A lone tryptophan stands out in this patch of the target, set in a helix among tyrosines, valines and a scattering of charged side chains. The protein is an adenylylsulfate kinase-like kinase from Halobacteria, possibly just one domain of it, and the binder is a nanobody.

Target sequence: MILVICGPPGAGKTTIATALADRLAARGEAVSLHHSDAFSSRTYEQLSNRARADPTDELTIVDGTFYKRHWQTQFRTLEDVRFVHVTASLETCLERNRTRAAPINEQGVHVVYREFAEPDAALEIDTDDCAVETAVDRIEDALEAWGWLADDA

Starting nanobody: QVQLVESGGGSVQAGGSLRLSCAASGSVSSIRIMGWFRQAPGKEREGVAALITGDGTTYYADSVKGRFTVSLDNAKNTVYLQMNSLKPEDTALYYCAADPIILLKPLDEEMYDYWGQGTQVTVSA

Co-folded model of the target and the binder:
């Protein structure tokens, strides 16, 4: 089971992905988390290889922008993949990027934001409208509805 | 809609210098970044250097910092790679790449849509 958390830089996807993985691990779930930022070359090839190598009966979370159509298509060829699209306003994305320990080039934030290929996501989250905890709650509810996570008793 | 043609490759002794050129043609006004990549025999292709065409910001792999310089001639739509203090480890097929979108990872080959055919650089011990 592969959950892709995608969105523009500064939208909050890494924070949400990390918080989700931590919460599921605290519940005793076996979860793998892969970040695109861990790679400096062949990023989506290596993400795909890591996700494919994980146990298919466990949840894999993948955190990356996925702003190009062909990266999204590449992952959809893997079995049992669903996308969560994490967004915020461009102003919020730029502000959050400026306060990162390693900010990326602001022109890159603008371009990725404008040129983002629509991911046809199973869930949309706007972090201007909700806190991280609420976003994680919504993702957990979706995982339960998809049968990827057992319902709360 | 963008064509890239590399030139300036050849054979040189260790410690020598070469200058590679990459001429862009077609929809050149759309290019926002140009990069240099290399592939040694039996190795994965790796990023060497990149330049943002608008502001001239440059990026270098650690293995070439201080030895290689990337530059742009806007009038000729040509990017250069000046390679000094060459080592046998620099032996590779060198590729020029370009993209219309400023990339988050300038040295990641997956970020680039346009590619040249490559020019061979051979450095003898």
């Amino acid at each position: 089971m592969i959950l892709v958390i995608c969105g523009p830089p500064g939208a909050g996807k890494t924070t949400i992905a990390t918080a989700l993985a931590d919460r599921l691990a605290a519940r005793g779930e076996a979860v793998s988390l892969h970040h695109s930022d861990a790679f400096s070359s062949r990023t989506y090839e290596q993400l795909s290889n890591r996700a494919r190598a994980d146990p298919t009966d466990e949840l894999t979370i993948v955190d990356g922008t996925f702003y190009k159509r062909h990266w999204q298509t590449q992952f959809r060829t893997l079995e049992d993949v669903r996308f969560v699209h994490v967004t915020a306003s461009l102003e919020t994305c730029l502000e959050r990027n400026r306060t990162r320990a390693a900010p990326i080039n602001e022109q890159g934030v603008h371009v990725v934001y404008r040129e983002f290929a629509e991911p046809d996501a199973a869930l949309e989250i706007d972090t201007d409208d909700c806190a991280v905890e609420t976003a994680v709650d919504r993702i957990e509810d979706a995982l339960e509805a998809w049968g990827w996570l057992a319902d709360d008793a | 809609q963008v064509q890239l043609v590399e030139s300036g490759g050849g054979s040189v002794q260790a410690g020598g210098s070469l200058r590679l050129s990459c001429a862009a043609s077609g929809s050149v006004s759309s290019i926002r970044i140009m990069g240099w990549f290399r592939q040694a025999p039996g190795k994965e292709r790796e990023g060497v250097a990149a330049l943002i065409t608008g502001d001239g910001t440059t990026y270098y792999a650690d293995s070439v910092k201080g030895r290689f310089t990337v530059s742009l001639d806007n009038a000729k739509n040509t990017v250069y790679l000046q390679m000094n203090s060459l080592k046998p480890e620099d032996t590779a097929l060198y590729y020029c790449a370009a993209d219309p979108i400023i990339l988050l990872k300038p040295l990641d080959e997956e970020m680039y849509d346009y590619w040249g055919q490559g020019t061979q650089v051979t450095v003898s011990a």

Every structure here is computed, and every effect on binding comes from a model's assessment of the interface, not from an experiment. Residues are numbered straight along each chain, without an antibody numbering scheme. Each candidate makes one change to the baseline, the best design so far.

## Candidate 1: Asp99Asn

Asp99Asn removes a negative charge from the nanobody's third binding loop, CDR3. The starting design has no reliable placement on the target, so Asp99 has no known partners. The candidate is a poorer predicted binder, and its placement is also uncertain.

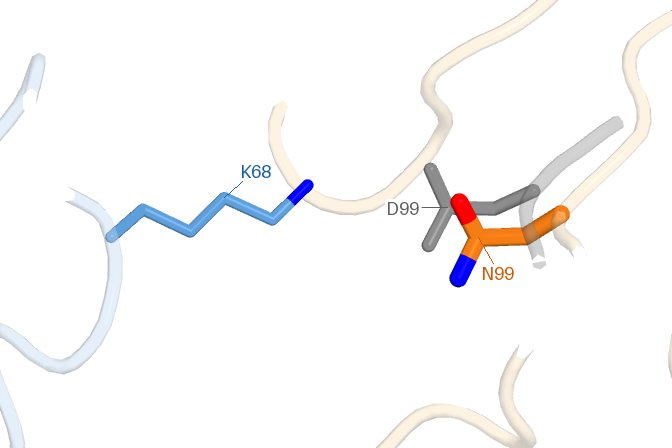
Asp99Asn with the target's Lys68, showing the old side chain in gray, the new one in orange and target residues in blue. The close-ups each come from a single predicted structure, whose polar contacts are dashed; only those that persist from model to model count as bonds in the text.

## Candidate 2: Asp108Trp

Further along CDR3, Asp108Trp swaps a small acid with no assignable contacts for the largest aromatic side chain. This version is expected to be a weaker binder. No dependable pose emerges to show why.

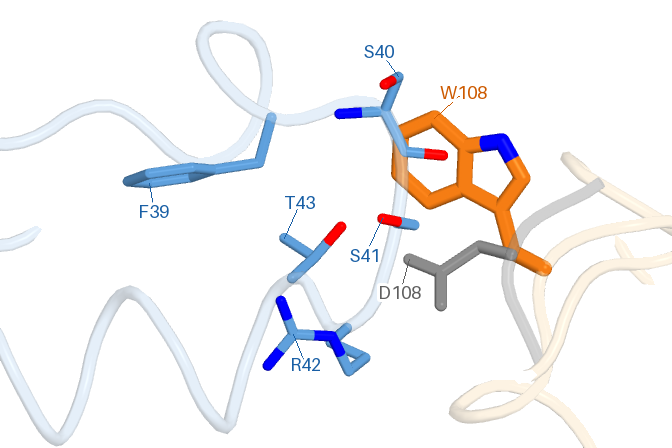
Asp108Trp with target residues Phe39 through Thr43.

## Candidate 3: Met111Ile

Met111Ile keeps a CDR3 position hydrophobic but trades a flexible chain, whose partners are unknown, for a branched one. The result is a poorer predicted binder, still without a trustworthy placement.

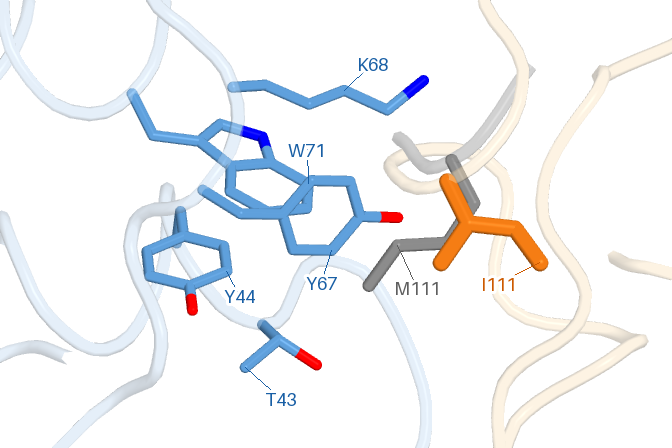
Met111Ile with the target's Tyr44, Tyr67, Lys68 and Trp71.

## Candidate 4: Lys105Arg

Lys105Arg preserves a positive charge in CDR3 while broadening the side chain's tip. What the lysine touches is unresolved. Conservative as the change is, the nanobody is expected to be a weaker binder, and its pose offers no explanation.

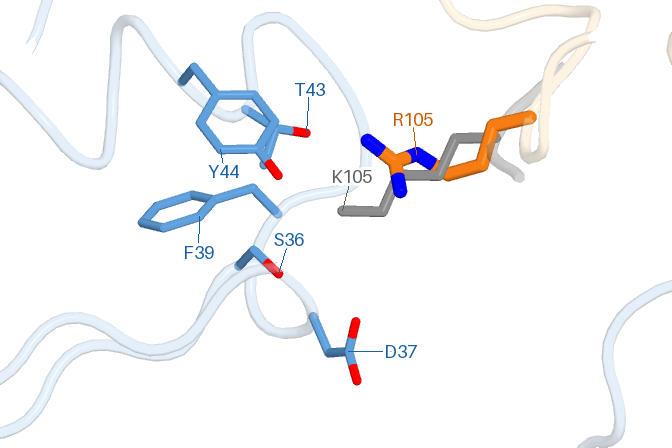
Lys105Arg with the target's Ser36, Asp37, Phe39 and Thr43.

## Candidate 5: Glu110Lys

Glu110Lys reverses the charge of another CDR3 residue with no established contacts. With lysine here, the design is a poorer predicted binder. The acid may be useful, though the complex is too uncertain to show how.

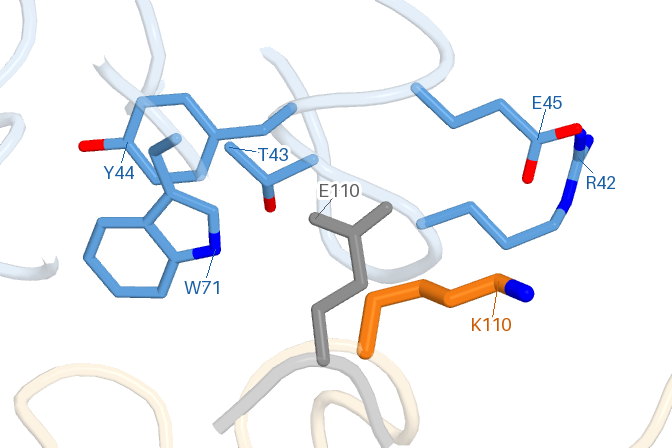
Glu110Lys with target residues Arg42 through Glu45 and Trp71.

## Candidate 6: Asp108Asn

Asp108Asn keeps the aspartate's shape and drops its charge, its neighbors still unknown. This candidate is expected to be a weaker binder and remains unplaced. Since tryptophan also lost ground, size alone probably does not account for the preference.

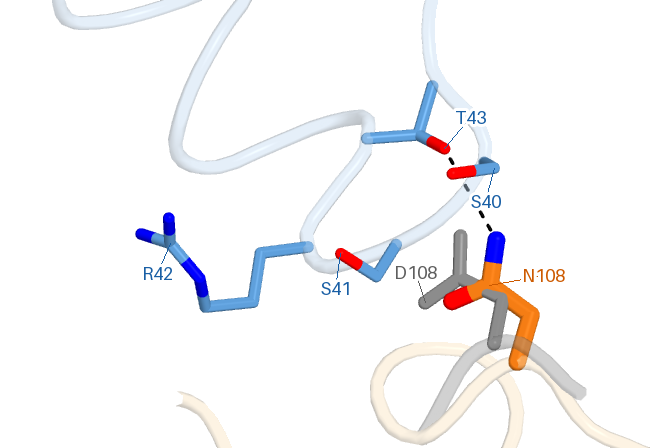
Asp108Asn with target residues Ser40 through Thr43.

## Candidate 7: Met111Glu

Met111Glu puts an acid in place of the methionine, which has no defined partner. The design is about as good a predicted binder as before, so the baseline stays. Glutamate is unbranched near the backbone, like methionine and unlike isoleucine, but no reliable pose supports that explanation.

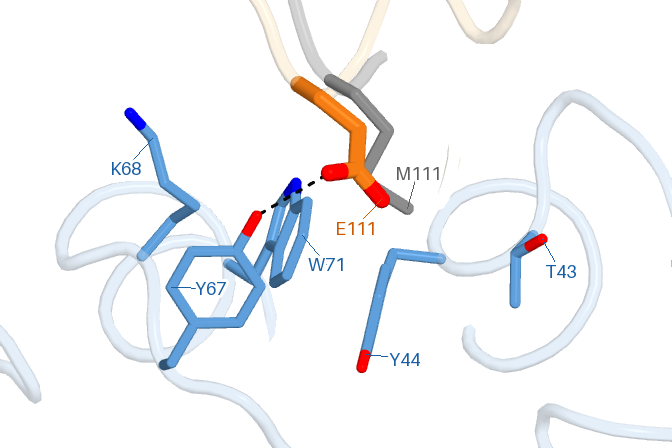
Met111Glu with the target's Tyr44, Tyr67, Lys68 and Trp71.

## Candidate 8: Asp108Met

Asp108Met offers a flexible, nonpolar replacement for the same unplaced aspartate. Out comes a poorer predicted binder, again with no credible pose. All the replacements so far remove the negative charge, which hints that it matters.

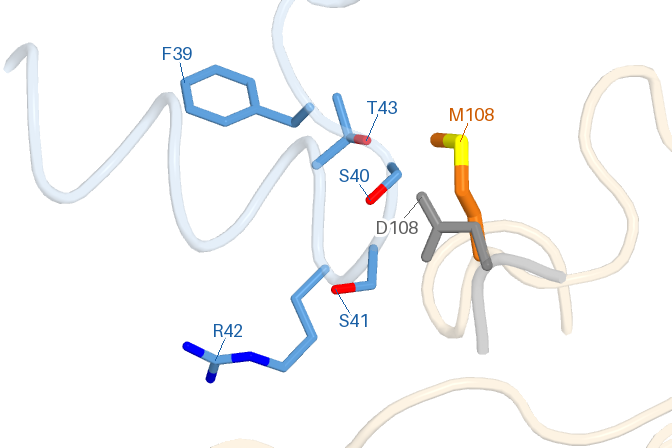
Asp108Met with target residues Phe39 through Thr43.

## Candidate 9: Asp99His

Asp99His exchanges an acid of unknown contacts for a polar ring. The nanobody is expected to be a weaker binder, and its position stays unsettled. As with asparagine, the lost charge is a plausible cause.

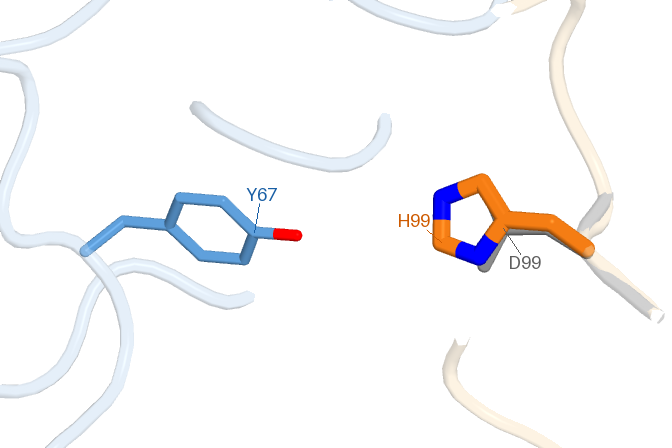
Asp99His with the target's Tyr67, with the old binder overlaid on the new pose.

## Candidate 10: Ile102Phe

Ile102Phe gives a hydrophobic CDR3 position a flat aromatic ring. The isoleucine has no contacts that can be trusted. This design is a better predicted binder and becomes the baseline.

The nanobody now has a credible pose, with Phe102 resting against the target's Asn105. A ring offers a broad face to a flat amide group, and that fit may help settle the loop.

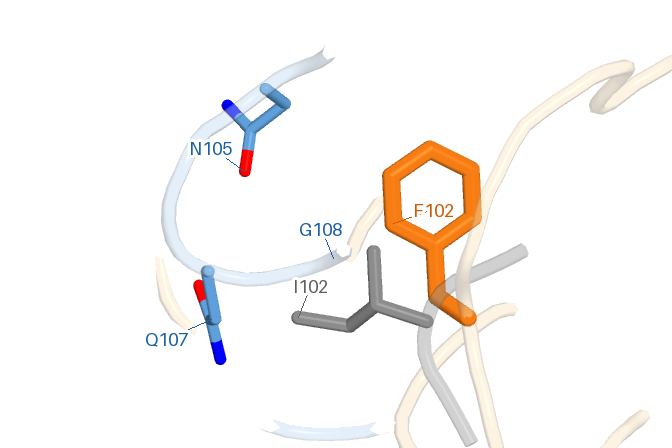
Ile102Phe with the target's Asn105, Gln107 and Gly108.

## Candidate 11: Leu103Gly

Next door, Leu103Gly removes a side chain that only grazes the target's Tyr67 and Gly108. The candidate is expected to be a stronger binder, and the glycine is carried forward alongside Phe102.

Gly103 still brushes Tyr67. The binder's Phe102 gains contact with the target's Gln107, while its Met111 loses a backbone hydrogen bond to the target's Lys68. The leucine was probably contributing little, and glycine's flexibility may let the neighboring ring sit better.

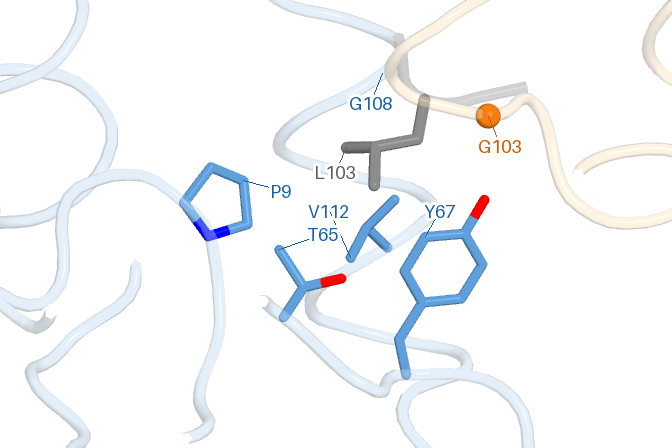
Leu103Gly with the target's Thr65, Tyr67, Gly108 and Val112.

## Candidate 12: Arg32Phe

Arg32Phe moves to CDR1, where the arginine lies against the target's Val111 and close to the like charge of its Arg114. The result is neither a better nor a poorer predicted binder, and the baseline holds.

Phe32 removes the charge pairing and touches both Val111 and Gln107, but the binder's Phe102 loses its hold on Gln107. One ring's gain may simply offset the other's loss.

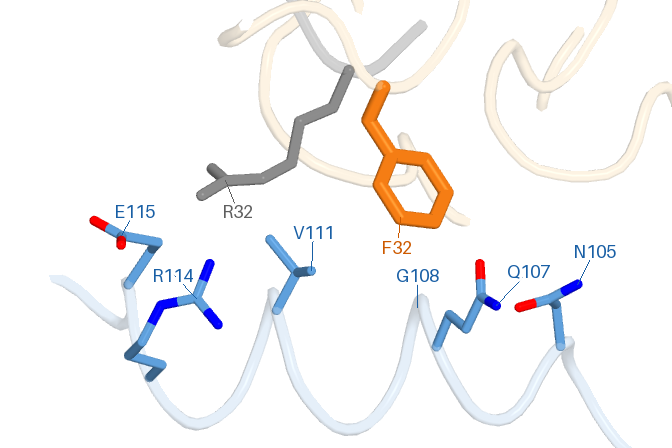
Arg32Phe with the target's Gln107, Val111 and Arg114.

## Candidate 13: Arg32Gln

Arg32Gln replaces that same arginine, beside the target's Val111 and Arg114, with a shorter, neutral side chain. It is expected to be an equally strong binder, so arginine stays.

Gln32 makes only glancing contact with Val111. With such different side chains faring alike, this position probably contributes little.

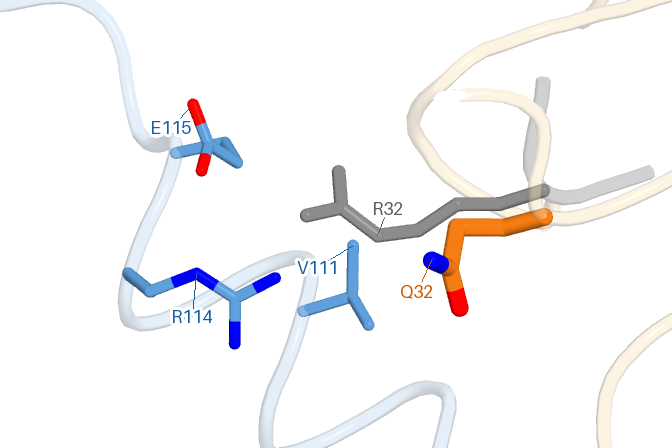
Arg32Gln with the target's Val111, Arg114 and Glu115.

## Candidate 14: Asp108Tyr

Asp108Tyr alters a residue whose surroundings are now visible. The aspartate nestles against the target's Ser40 and Ser41, and hydrogen-bonds to the backbone of Arg42 and Thr43 and to the Thr43 side chain. The candidate is a far poorer predicted binder, and the reliable pose disappears.

A compact carboxylate is well suited to accepting hydrogen bonds from a loop's backbone. Tyrosine, tryptophan and methionine cannot reproduce that, and asparagine does so only partly, which likely explains why all of them lose ground.

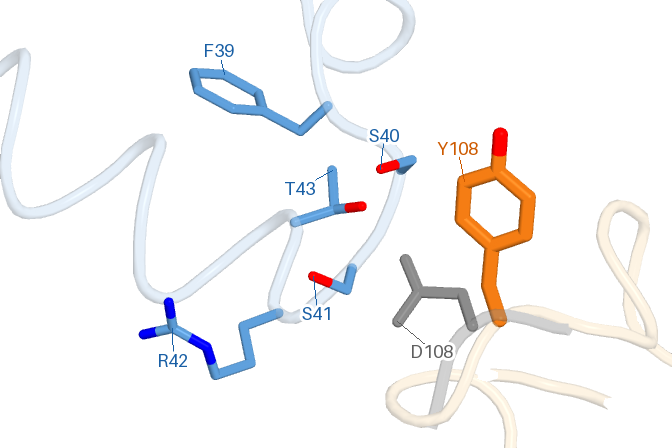
Asp108Tyr with target residues Phe39 through Thr43.

## Candidate 15: Leu104Phe

Leu104Phe enlarges a CDR3 side chain that sits among the target's Pro9, Tyr67, Ile104 and Val112. With the ring in place, the nanobody is expected to be a weaker binder.

Phe104 keeps Pro9 and Ile104 and reaches Thr65, but leaves Tyr67 and Val112. Elsewhere, the binder's Phe102 parts from Gln107, and its Glu110 loses a hydrogen bond to the Thr43 backbone. The extra bulk seems to nudge the loop out of place.

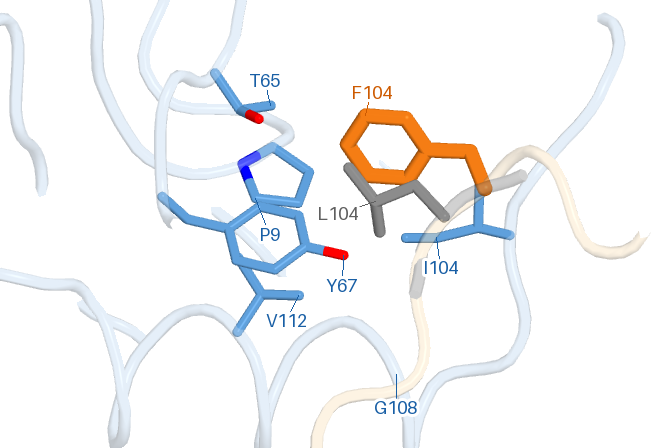
Leu104Phe with the target's Pro9, Thr65, Tyr67, Ile104 and Val112.

## Candidate 16: Leu104Tyr

Leu104Tyr tries a hydroxyl-bearing ring where leucine meets the target's Pro9, Tyr67, Ile104 and Val112. This makes for a poorer predicted binder.

Tyr104 touches Pro9, Thr65 and Ile104, just as phenylalanine did, but without the losses elsewhere. The shared problem is therefore more likely the ring's own fit in this space.

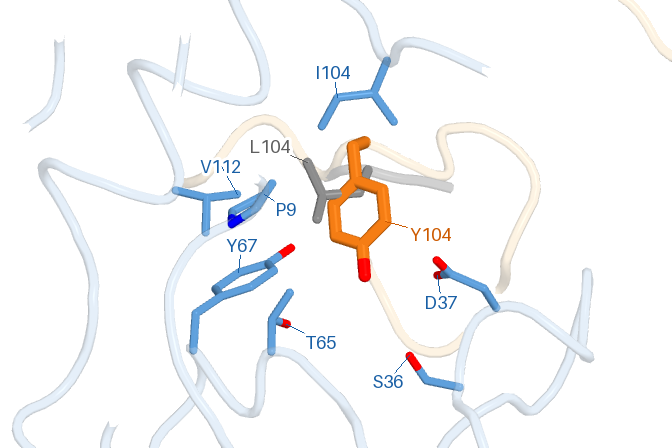
Leu104Tyr with the target's Pro9, Thr65, Tyr67, Ile104 and Val112.

## Candidate 17: Leu104Asp

Leu104Asp puts a short acid into the leucine's largely hydrophobic setting of Pro9, Tyr67, Ile104 and Val112 on the target. The design is expected to be a stronger binder and takes over as the baseline.

Of those partners, Asp104 keeps only Ile104, and it sits near the like charge of the target's Asp37. These contacts do not explain the gain. A preference for less bulk would fit both this result and the aromatic ones, but that is only an inference.

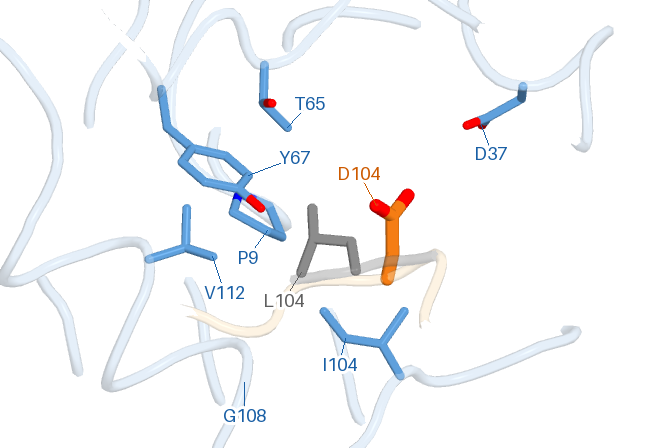
Leu104Asp with the target's Pro9, Asp37, Tyr67 and Ile104.

## Candidate 18: Ile101Leu

Ile101Leu shifts the branch point of a CDR3 side chain lying against the target's Tyr67, Val111, Val112 and Glu115. The candidate is a comparable predicted binder, and the baseline keeps isoleucine.

Leu101 loses Val112 but retains the rest, while the binder's Asp55 gains a hydrogen bond to the target's Asn105. Either aliphatic shape appears to cover this patch adequately.

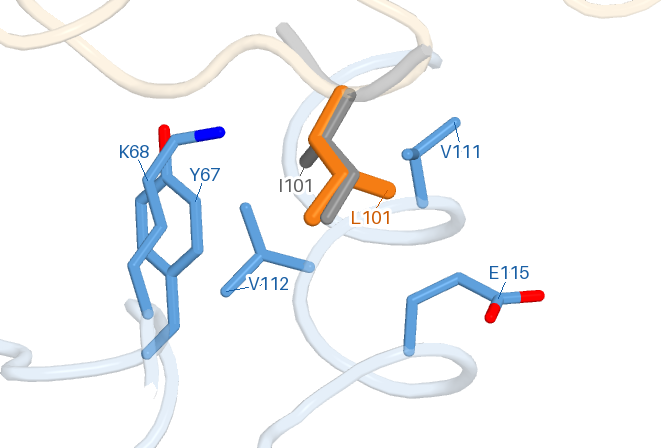
Ile101Leu with the target's Tyr67, Val111, Val112 and Glu115.

## The resulting design

The best design is candidate 17, which combines Ile102Phe, Leu103Gly and Leu104Asp. It is a far better predicted binder than the starting nanobody, and its interface is modelled with confidence.

Final nanobody: QVQLVESGGGSVQAGGSLRLSCAASGSVSSIRIMGWFRQAPGKEREGVAALITGDGTTYYADSVKGRFTVSLDNAKNTVYLQMNSLKPEDTALYYCAADPIFGDKPLDEEMYDYWGQGTQVTVSA

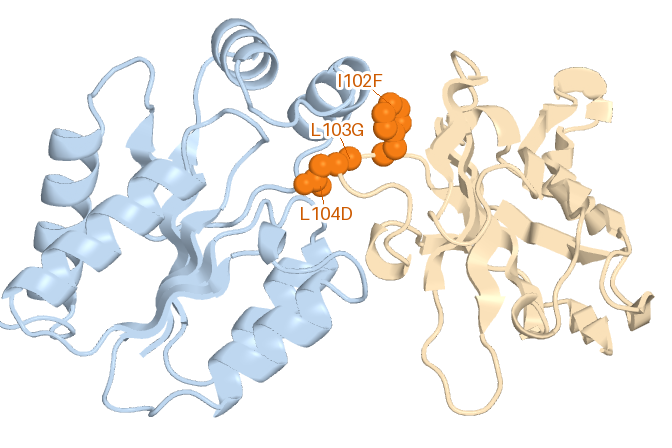
The whole final complex, with the target in pale blue, the binder in pale orange and side chains that differ from the start as orange spheres.

## What this target wants

The predictions favor an interface carried mostly by CDR3, with a small acid at binder position 108 gripping the target's loop from Ser40 to Thr43. Beside it, the binder's Glu110 hydrogen-bonds to the backbone from Thr43 to Glu45, and its Lys105 to the backbone of Ser36 and Phe39 and the side chain of Thr43.

Acids also suit the target's positive charges. The binder's Asp99 and Asp113 form salt bridges with Lys68, and its framework Glu44 pairs with Arg42, although positions 113 and 44 were never varied.

For packing, the predictions favor isoleucine or leucine at binder position 101, over the target's Tyr67 and Val111, and phenylalanine at 102, against Asn105, Gln107 and Gly108. Less bulk seems to help just after that, with glycine at 103 and aspartate at 104. The binder's Met111 rests on the target's tryptophan, Trp71, while position 32 tolerates varied chemistry.

The clearest things to avoid are replacing Asp108 and putting aromatic rings at 104. The predictions also disfavor removing the acid at 99, reversing the charge at 110, and using arginine at 105 or isoleucine at 111, though those comparisons were made without a reliable pose.